# A minibinder series against a Bacillales GntR-family transcriptional regulator

Target sequence: MPLPIHLAVDSPIPIYRQITDQLQELILSGILPQGTSLPSIRILAKELGCSVITTRRAYQDLEVAGLIQTRQGLGTFVANVNQEKQDSHRLSTVEKDLRKTIESSFRMGVSESTLTTLFTQVLQQVKTESSKQGGSSDE

Starting binder, 69 residues: SNAEAIAALYRAVFEVVDRMSRVLVRIKRAIRRYGPDSPIGRRLRRIYRRLKRLYDFLGEFFYDWFSRQ

Predicted complex (target, then binder):
């Protein structure tokens, strides 16, 4: 099953960095849990349509970061990532989304006081909807 | 030091490979625009194949090279 990675070749971000960033997101968000088998460097290069040196760099960087590990003769796997790293990633993701929304709101002329009131209202609405659905609120 | 020279080579290789990737994508888009069997499309496909061959060679060559360090 191919990894859900999308390369934007027109982006100023180097291709190996795009691979590293997207895999890190999948690992830290829990979509790729510990022990998940990853494609080899050559298979990934073929799947993504990039050079083997590019995917080698991406895997090397991820291994240095402790997010993946290579077991000789067995392949490459998602490493055991500690809870603190996963928690920090979740908060950073939420912060980025909030910043984008807040900046957009200010550009539209929404005041700080109005935005605070709206945030509180939406928060309560979402909490109520989650309780009624009885849904899973994992991660 | 040897480690510094290897790192500088890595940087240069990635810059070249990244640039070639962008050129290859632009050629591929142009082939789609003009049609692969049009006169322009056929010429672009020849250029694409030659550049792709060089691109693949460079990737494999430096992959093998850096694997031996």
């Amino acid at each position: 099953m191919p990894l859900p990675i999308h390369l934007a070749v027109d982006s100023p971000i180097p291709i190996y960095r795009q691979i590293t960033d997207q895999l890190q997101e999948l690992i830290l968000s829990g979509i790729l849990p510990q022990g998940t088998s990853l494609p080899s460097i050559r298979i990934l290069a073929k799947e993504l349509g990039c050079s083997v040196i590019t995917t080698r760099r991406a895997y090397q960087d991820l291994e240095v970061a402790g997010l993946i590990q290579t077991r000789q003769g067995l392949g490459t796997f998602v490493a055991n990532v500690n809870q603190e790293k996963q928690d920090s990633h979740r908060l950073s993701t939420v912060e980025k989304d909030l910043r984008k929304t807040i900046e957009s709101s200010f550009r539209m002329g929404v005041s700080e006081s109005t935005l605070t009131t709206l945030f509180t209202q939406v928060l309560q609405q979402v909490k109520t909807e989650s309780s009624k659905q009885g849904g899973s609120s994992d991660e | 030091s040897n480690a510094e020279a290897i790192a500088a080579l890595y940087r240069a290789v990635f810059e070249v490979v990244d640039r070639m990737s962008r050129v290859l994508v632009r050629i591929k888009r142009a082939i789609r625009r003009y049609g692969p069997d049009s006169p322009i499309g056929r010429r672009l496909r020849r250029i694409y194949r030659r550049l792709k061959r060089l691109y693949d060679f460079l990737g494999e060559f430096f992959y093998d090279w850096f694997s031996r360090q």

The site on the regulator includes a loop from L7 to P14, the helix beginning at I15, a helical patch at I41 and R42, and a turn from G49 to S51 that leads into a helix bearing V52, I53, R56 and R57. The binder faces it with two helices. All structures and effects on binding described here come from computation, not from experiment.

Each step makes one or more swaps in the template, meaning the best design so far, and is compared with it. Swaps always refer to binder residues.

## The target's N-terminal loop and R56

Step 1 is D18M/R22W, both in helix 1. Binder D18 hydrogen-bonds to the backbone of target I15, while binder R22 bonds to the backbone of target V9 and S11 and rests against V9. The variant ranks lower and is dropped. The model cannot place it reliably, so its contacts are unknown. Losing polar groups that hold the target backbone is a plausible cause, though the two swaps cannot be separated.

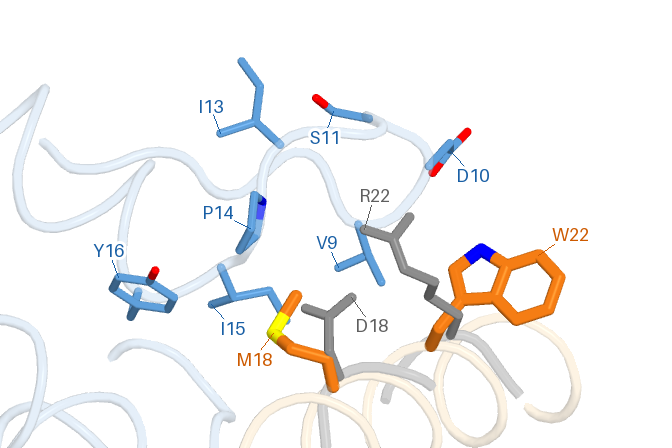
D18M/R22W laid onto the template's pose, with old side chains in gray, new ones in orange, and target residues including V9, S11 and I15 in blue. The close-ups each come from a single predicted structure, whose polar contacts are dashed; the description keeps to bonds found in a majority of the models.

Step 2 makes S67D near the end of helix 2, where the serine hydrogen-bonds to target R56. By the model, this design is more likely to bind, and it becomes the template. The aspartate forms a salt bridge with R56, and pairing the arginine with a negative charge probably accounts for the gain in this background.

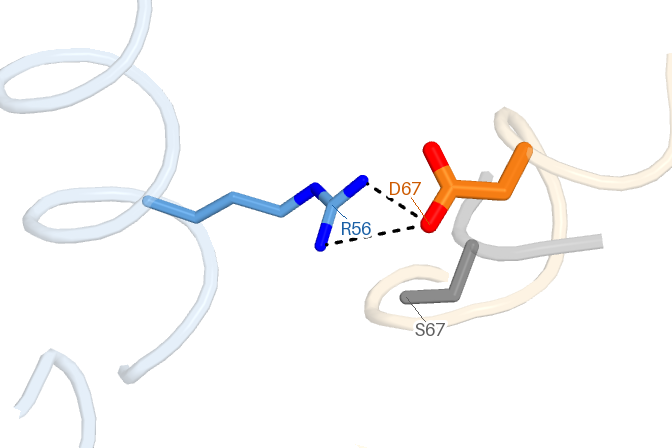
S67D beside target R56.

## Around target I53, R57 and I15

Step 3 combines F14L/K52R. Binder F14, in helix 1, lies against target I53 and R57; K52, in helix 2, has no steady partner. The pair ranks higher and is carried forward. L14 keeps the same neighbours, R52 hydrogen-bonds to the backbone of target G49, and binder Y10 now settles against target I53 and R57. The smaller leucine may let helix 1 fit better, or the arginine may anchor helix 2 at the turn, or both.

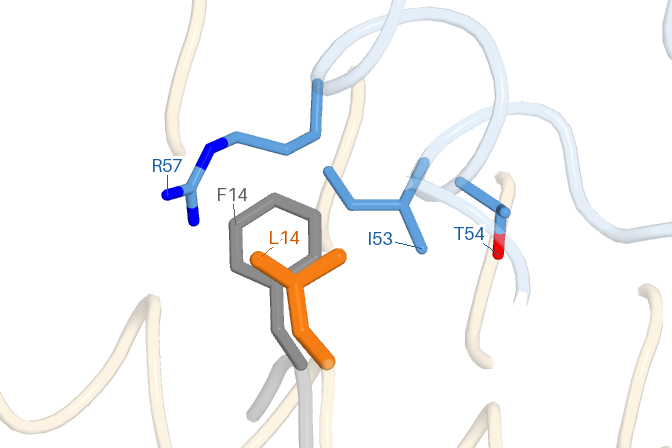
F14L with target I53, T54 and R57.

Step 4 tries Y10D/D18I. In the template, Y10 covers target I53 and R57 and hydrogen-bonds to Q60, and D18 holds the backbone of target I15. The result is far less likely to bind, by the model, and is set aside. No dependable pose emerges. Aspartate lacks the ring's broad surface and an isoleucine side chain cannot hydrogen-bond, so either swap could be responsible.

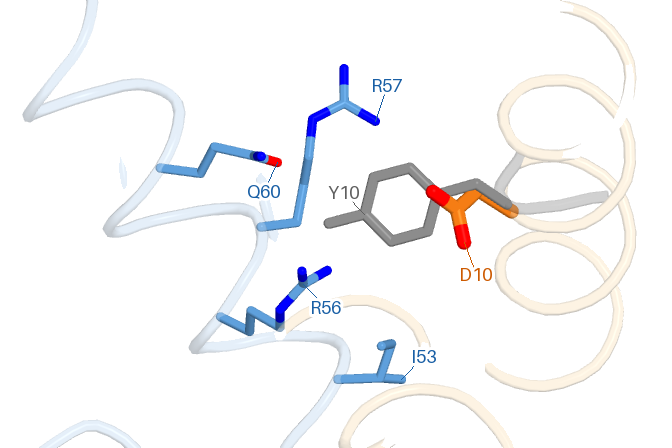
Y10D laid onto the template's pose, near target I53, R56, R57 and Q60.

Step 5 is D18F alone, again replacing the side chain bonded to the backbone of target I15. It ranks far lower, and D18 stays. The phenylalanine leans on target P14 and I15 without that hydrogen bond, and binder R22 loses a bond to the backbone of target I13. Backbone NH groups at the start of a helix need acceptors, which suggests that nonpolar contact cannot stand in for a carboxylate here.

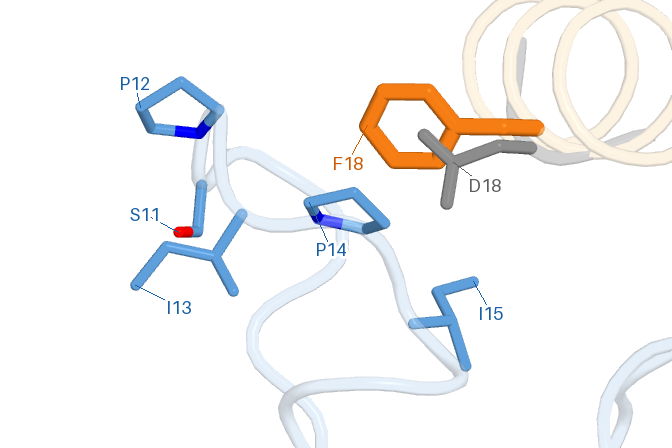
D18F beside the target stretch from S11 to I15.

Step 6 pairs R11E/Y55S. Binder R11, in helix 1, makes no lasting contact, whereas Y55, in helix 2, sits against target C50 and S51 and bonds to the S51 backbone. The model finds the variant more likely to bind, so both swaps join the template. E11 forms a salt bridge with target R57, and S55 only grazes S51. Elsewhere, binder V13 meets target I53, binder V17 meets target S51, and binder R26 bonds to the backbone of target V9. Reversing the charge near R57 may help, as may clearing a bulky ring from the turn; neither is tested alone.

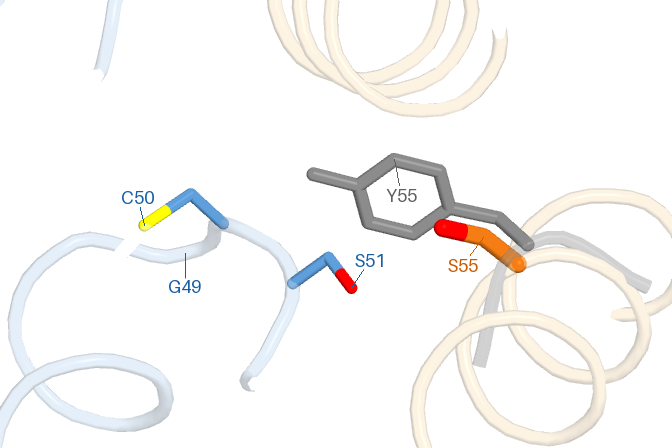
Y55S at the target turn formed by G49, C50 and S51.

## Helix 2 opposite target R42, I53 and R56

Step 7 introduces E60D/Y63F. Binder E60 has a salt bridge with target R42. Binder Y63 contacts target I41, V52 and R56, with a backbone hydrogen bond to R56. This design ranks lower and is not kept. D60 hardly reaches R42, and F63 lies against target I53 and R56. Binder Y10 loses its contacts, although binder D18 gains target P14 and binder S21 bonds to target S51 and T54. The shorter acid may be unable to span the gap to R42, but this step alone cannot assign the loss.

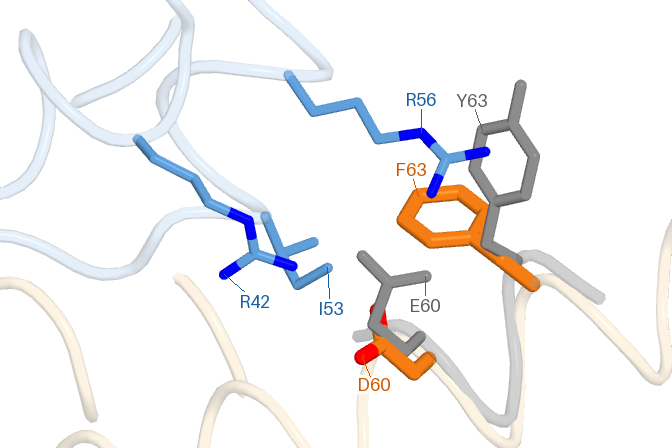
E60D/Y63F with target R42, I53 and R56, the old binder laid onto the new pose.

Step 8 makes F62I, at a helix 2 residue in only marginal contact with target I53. By the model, the variant is far less likely to bind, so F62 remains. I62 is just as marginal, but the pose shifts. Binder Y10 and V13 leave target I53 and binder E11 loses its bridge to target R57, while binder D18 and S21 gain the same contacts as in step 7. The residue's own target contact explains little; its ring may instead support the arrangement of the binder's helices.

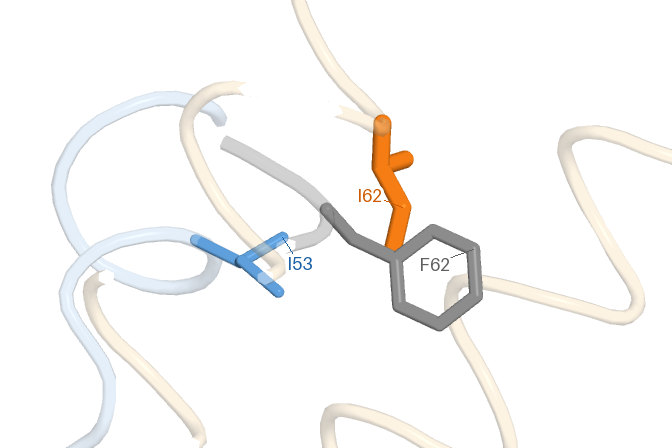
F62I near target I53.

Step 9 is R22T/Y63L. Binder R22 now bonds to the backbone of target V9, S11 and I13 and lies along V9, while Y63 touches target I41, V52 and R56. The variant ranks lower, leaving the template unchanged. T22 keeps only the nonpolar contact with V9, and binder R26 also loses its bond to that residue's backbone. L63 retains V52 and R56 but gives up I41 and the backbone bond to R56. Both replacements are shorter, and lost reach at either position could explain the drop.

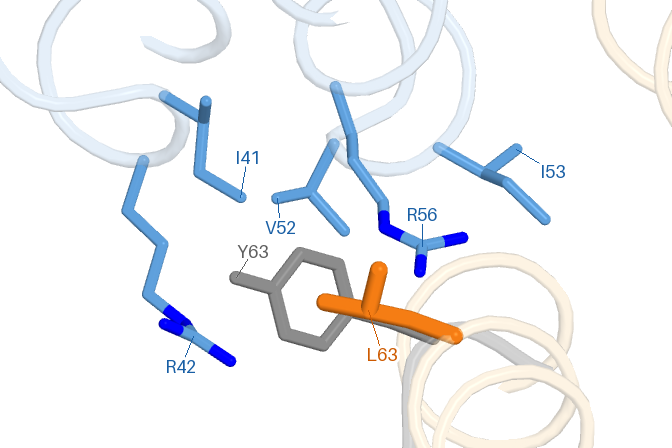
Y63L among target I41, R42, V52, I53 and R56.

## The patch between target V9 and C50, and its flanks

Step 10 makes S21F in helix 1, where the serine just brushes target I15, G49, C50 and S51. The design ranks higher and becomes the template. F21 nestles among target L7, V9, I15, G49 and C50, although binder V13 slips off target I53. The ring probably fills a largely nonpolar space between the N-terminal loop and the turn that serine leaves open.

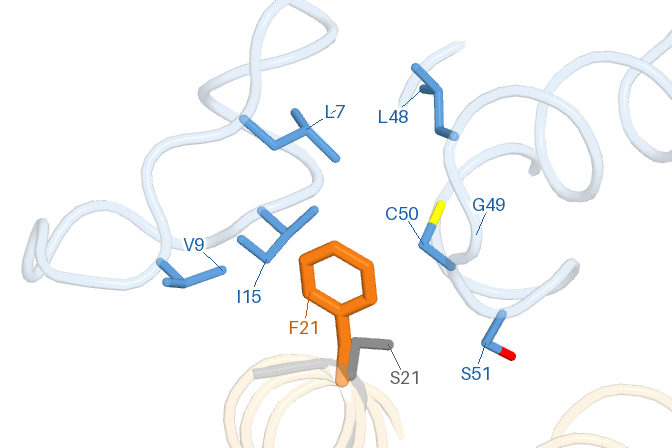
S21F with target residues including L7, V9, I15, G49 and C50.

Step 11 tests Y63F/D67S. Binder Y63 at this point contacts target I41, R42, V52 and R56, and D67 has its salt bridge to R56. The ranking is about level, and the template stands. F63 keeps V52, R56 and the backbone bond to R56, S67 hydrogen-bonds to R56, and binder V13 regains target I53. The salt bridge that helps in step 2 seems to matter less here, unless the other swap offsets its loss.

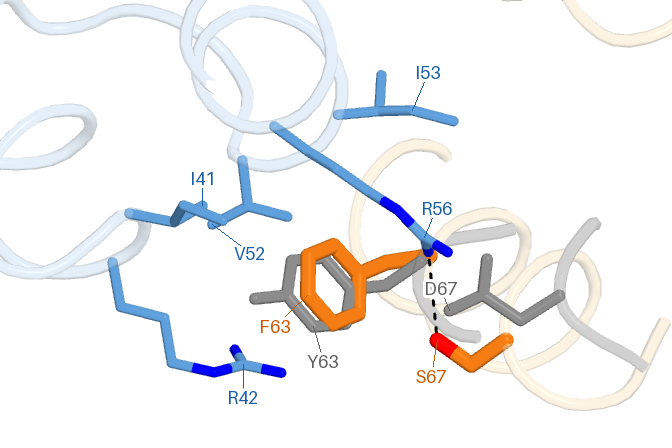
Y63F/D67S with target I41, R42, V52, I53 and R56.

Step 12 is D18E/D67S. Binder D18 touches target I15 and bonds to its backbone, and binder D67 pairs with target R56. By the model, the variant is about as likely to bind as the template, and it is not adopted. E18 bonds to the backbone of target I15 and Y16 and to T54, while S67 scarcely meets R56. Binder L14 and R22 gain neighbours, but binder Y10 and F66 lose target I53. Glutamate appears to preserve the carboxylate's role, and gains there may balance losses elsewhere.

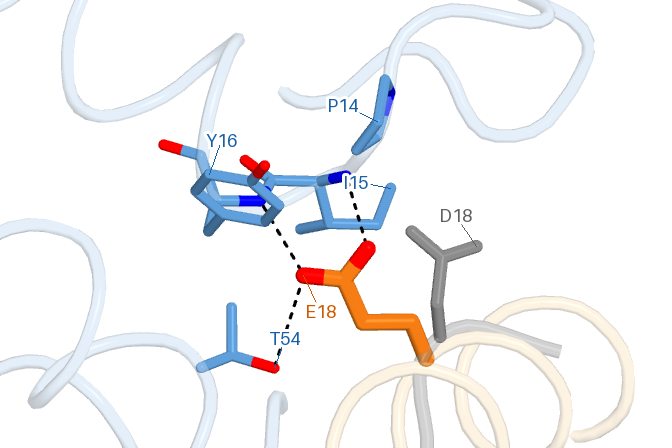
D18E beside target P14, I15, Y16 and T54.

Step 13, F21Y, adds a hydroxyl to the ring lying among target L7, V9, I15, G49 and C50. The rank is essentially unchanged, so F21 stays. Y21 keeps those neighbours and adds a hydrogen bond to the backbone of target L48, while binder Y63 loses target I41. The ring likely does most of the work, with the new bond perhaps only repaying the cost of taking the hydroxyl out of water.

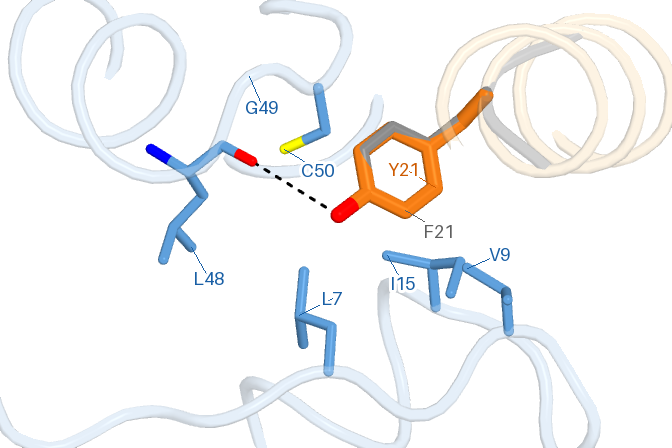
F21Y with target L7, V9, I15, L48, G49 and C50.

## Along the target helix from V52 to R56

Step 14 isolates Y63F, at the ring that spans target I41, R42, V52 and R56. It ranks about even with the template, which keeps Y63. F63 touches all the same residues, though without the backbone bond to R56. The hydroxyl thus looks dispensable, making E60D the likelier cause of the drop in step 7, although the template has changed since then.

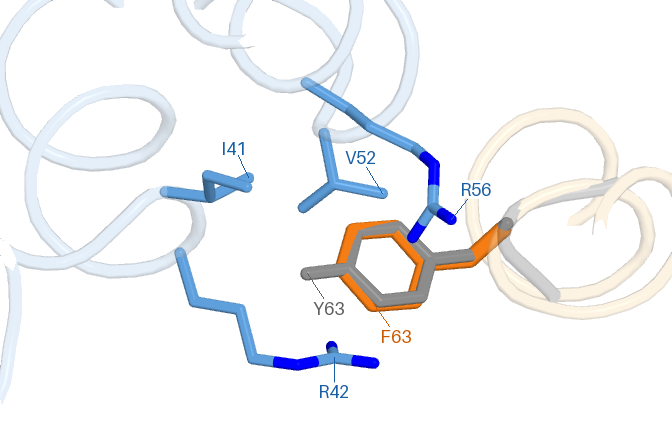
Y63F against target I41, R42, V52 and R56.

Step 15 makes F66I, replacing a helix 2 ring that rests on target I53. The model rates binding about equally likely, and the swap is not carried forward. I66 loses I53 and only skims target R56. That contact may be expendable because binder Y10, L14 and V17 also cover target I53.

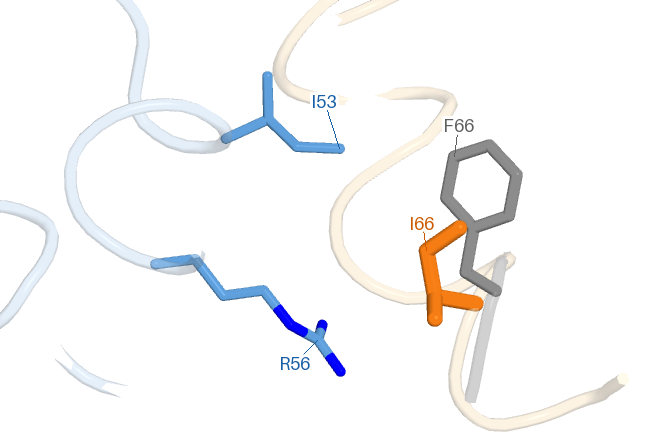
F66I near target I53 and R56.

Step 16 is V17N, in helix 1, where valine sits against target S51 and I53. This variant is less likely to bind, by the model, and V17 is retained. N17 touches both residues and even adds a hydrogen bond to S51. Burying a polar amide beside isoleucine probably costs more than that bond returns.

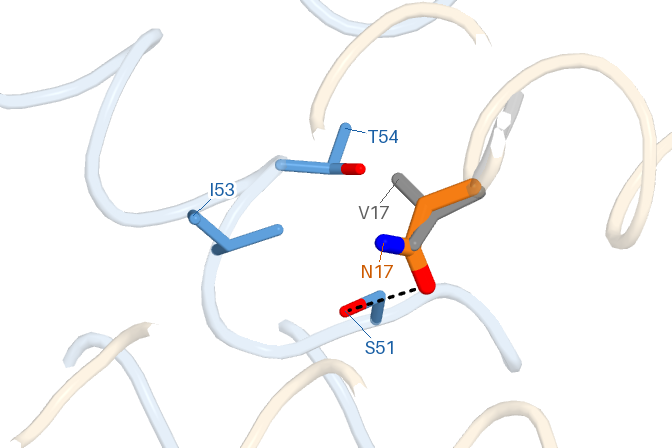
V17N with target S51, I53 and T54.

## Charged side chains around the site

Step 17 combines R22L/R52K. Binder R22 bonds to the backbone of target V9, S11 and I13, and binder R52 to that of target G49. The pair ranks lower and is discarded. L22 keeps only a nonpolar contact with V9, and K52 hardly reaches G49. Binder F21 also loses V9, and binder R26 loses both its bond to V9 and its salt bridge with target D10. The arginines probably help secure the loop and the turn, though their shares cannot be separated.

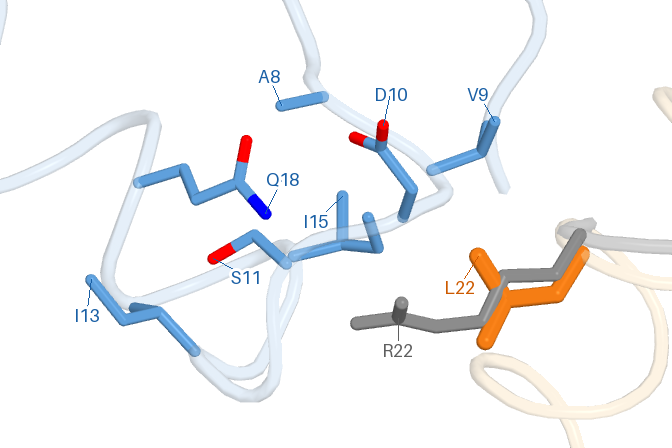
R22L beside target residues including V9, D10, S11 and I13.

Step 18 makes D64N in helix 2, where the aspartate has only a glancing contact with target R56. The design ranks about the same, and the template holds. N64 is similarly peripheral, near target R42; binder V13 gains target I53 and binder Y63 loses target I41. With no salt bridge to lose, this position seems able to do without its charge.

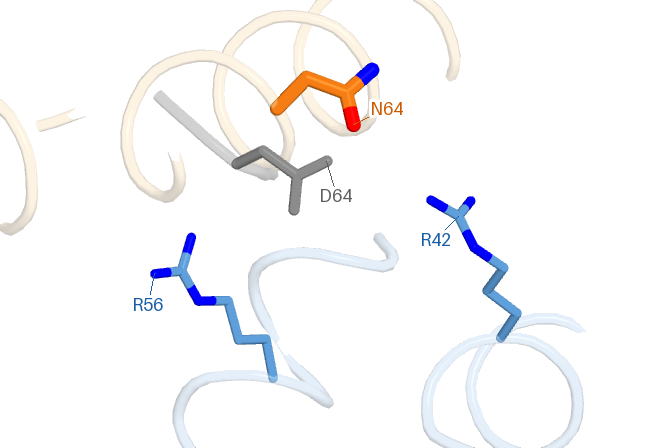
D64N with target R42 and R56.

## The whole interface

The best design overall is the template from step 10, carrying R11E/F14L/S21F/K52R/Y55S/S67D. It ranks far higher than the start, and its interface is predicted with confidence.

Final binder: SNAEAIAALYEAVLEVVDRMFRVLVRIKRAIRRYGPDSPIGRRLRRIYRRLRRLSDFLGEFFYDWFDRQ

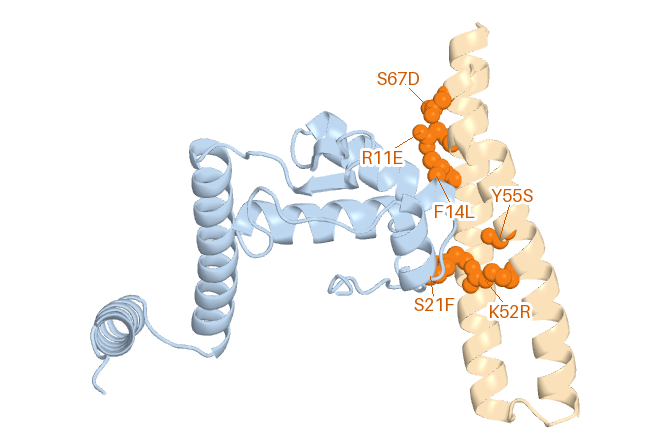
The final complex, with the target in pale blue, the binder in pale orange, and side chains that differ from the start as orange spheres.

The predictions favor a nonpolar centre on helix 1: an aromatic ring, phenylalanine or tyrosine, at binder position 21 between the target's loop and turn, with Y10, L14 and V17 over target I53. Beside it they favor side chains that hydrogen-bond to exposed target backbone, notably a carboxylate at position 18 for target I15 and arginine at 22 for the loop, supported by binder R26 and R52. The case for R22 and R52 rests on paired swaps, as does that for Y10, E11, L14 and S55.

The best design meets the target's arginines with acids: binder E11 for R57, E60 for R42 and D67 for R56, though the benefit of D67 appears to depend on the background. On helix 2, the predictions also favor keeping F62, despite its slight target contact, and accept either tyrosine or phenylalanine at 63. Binder positions 64 and 66 tolerate the swaps tried.

By the model, the changes to avoid are a nonpolar residue at 18, a polar amide at 17, isoleucine at 62, and probably the loss of arginine at 22 or a shorter acid at 60. An added hydrogen bond does not by itself improve predicted binding; the side chain must also suit the surface around it.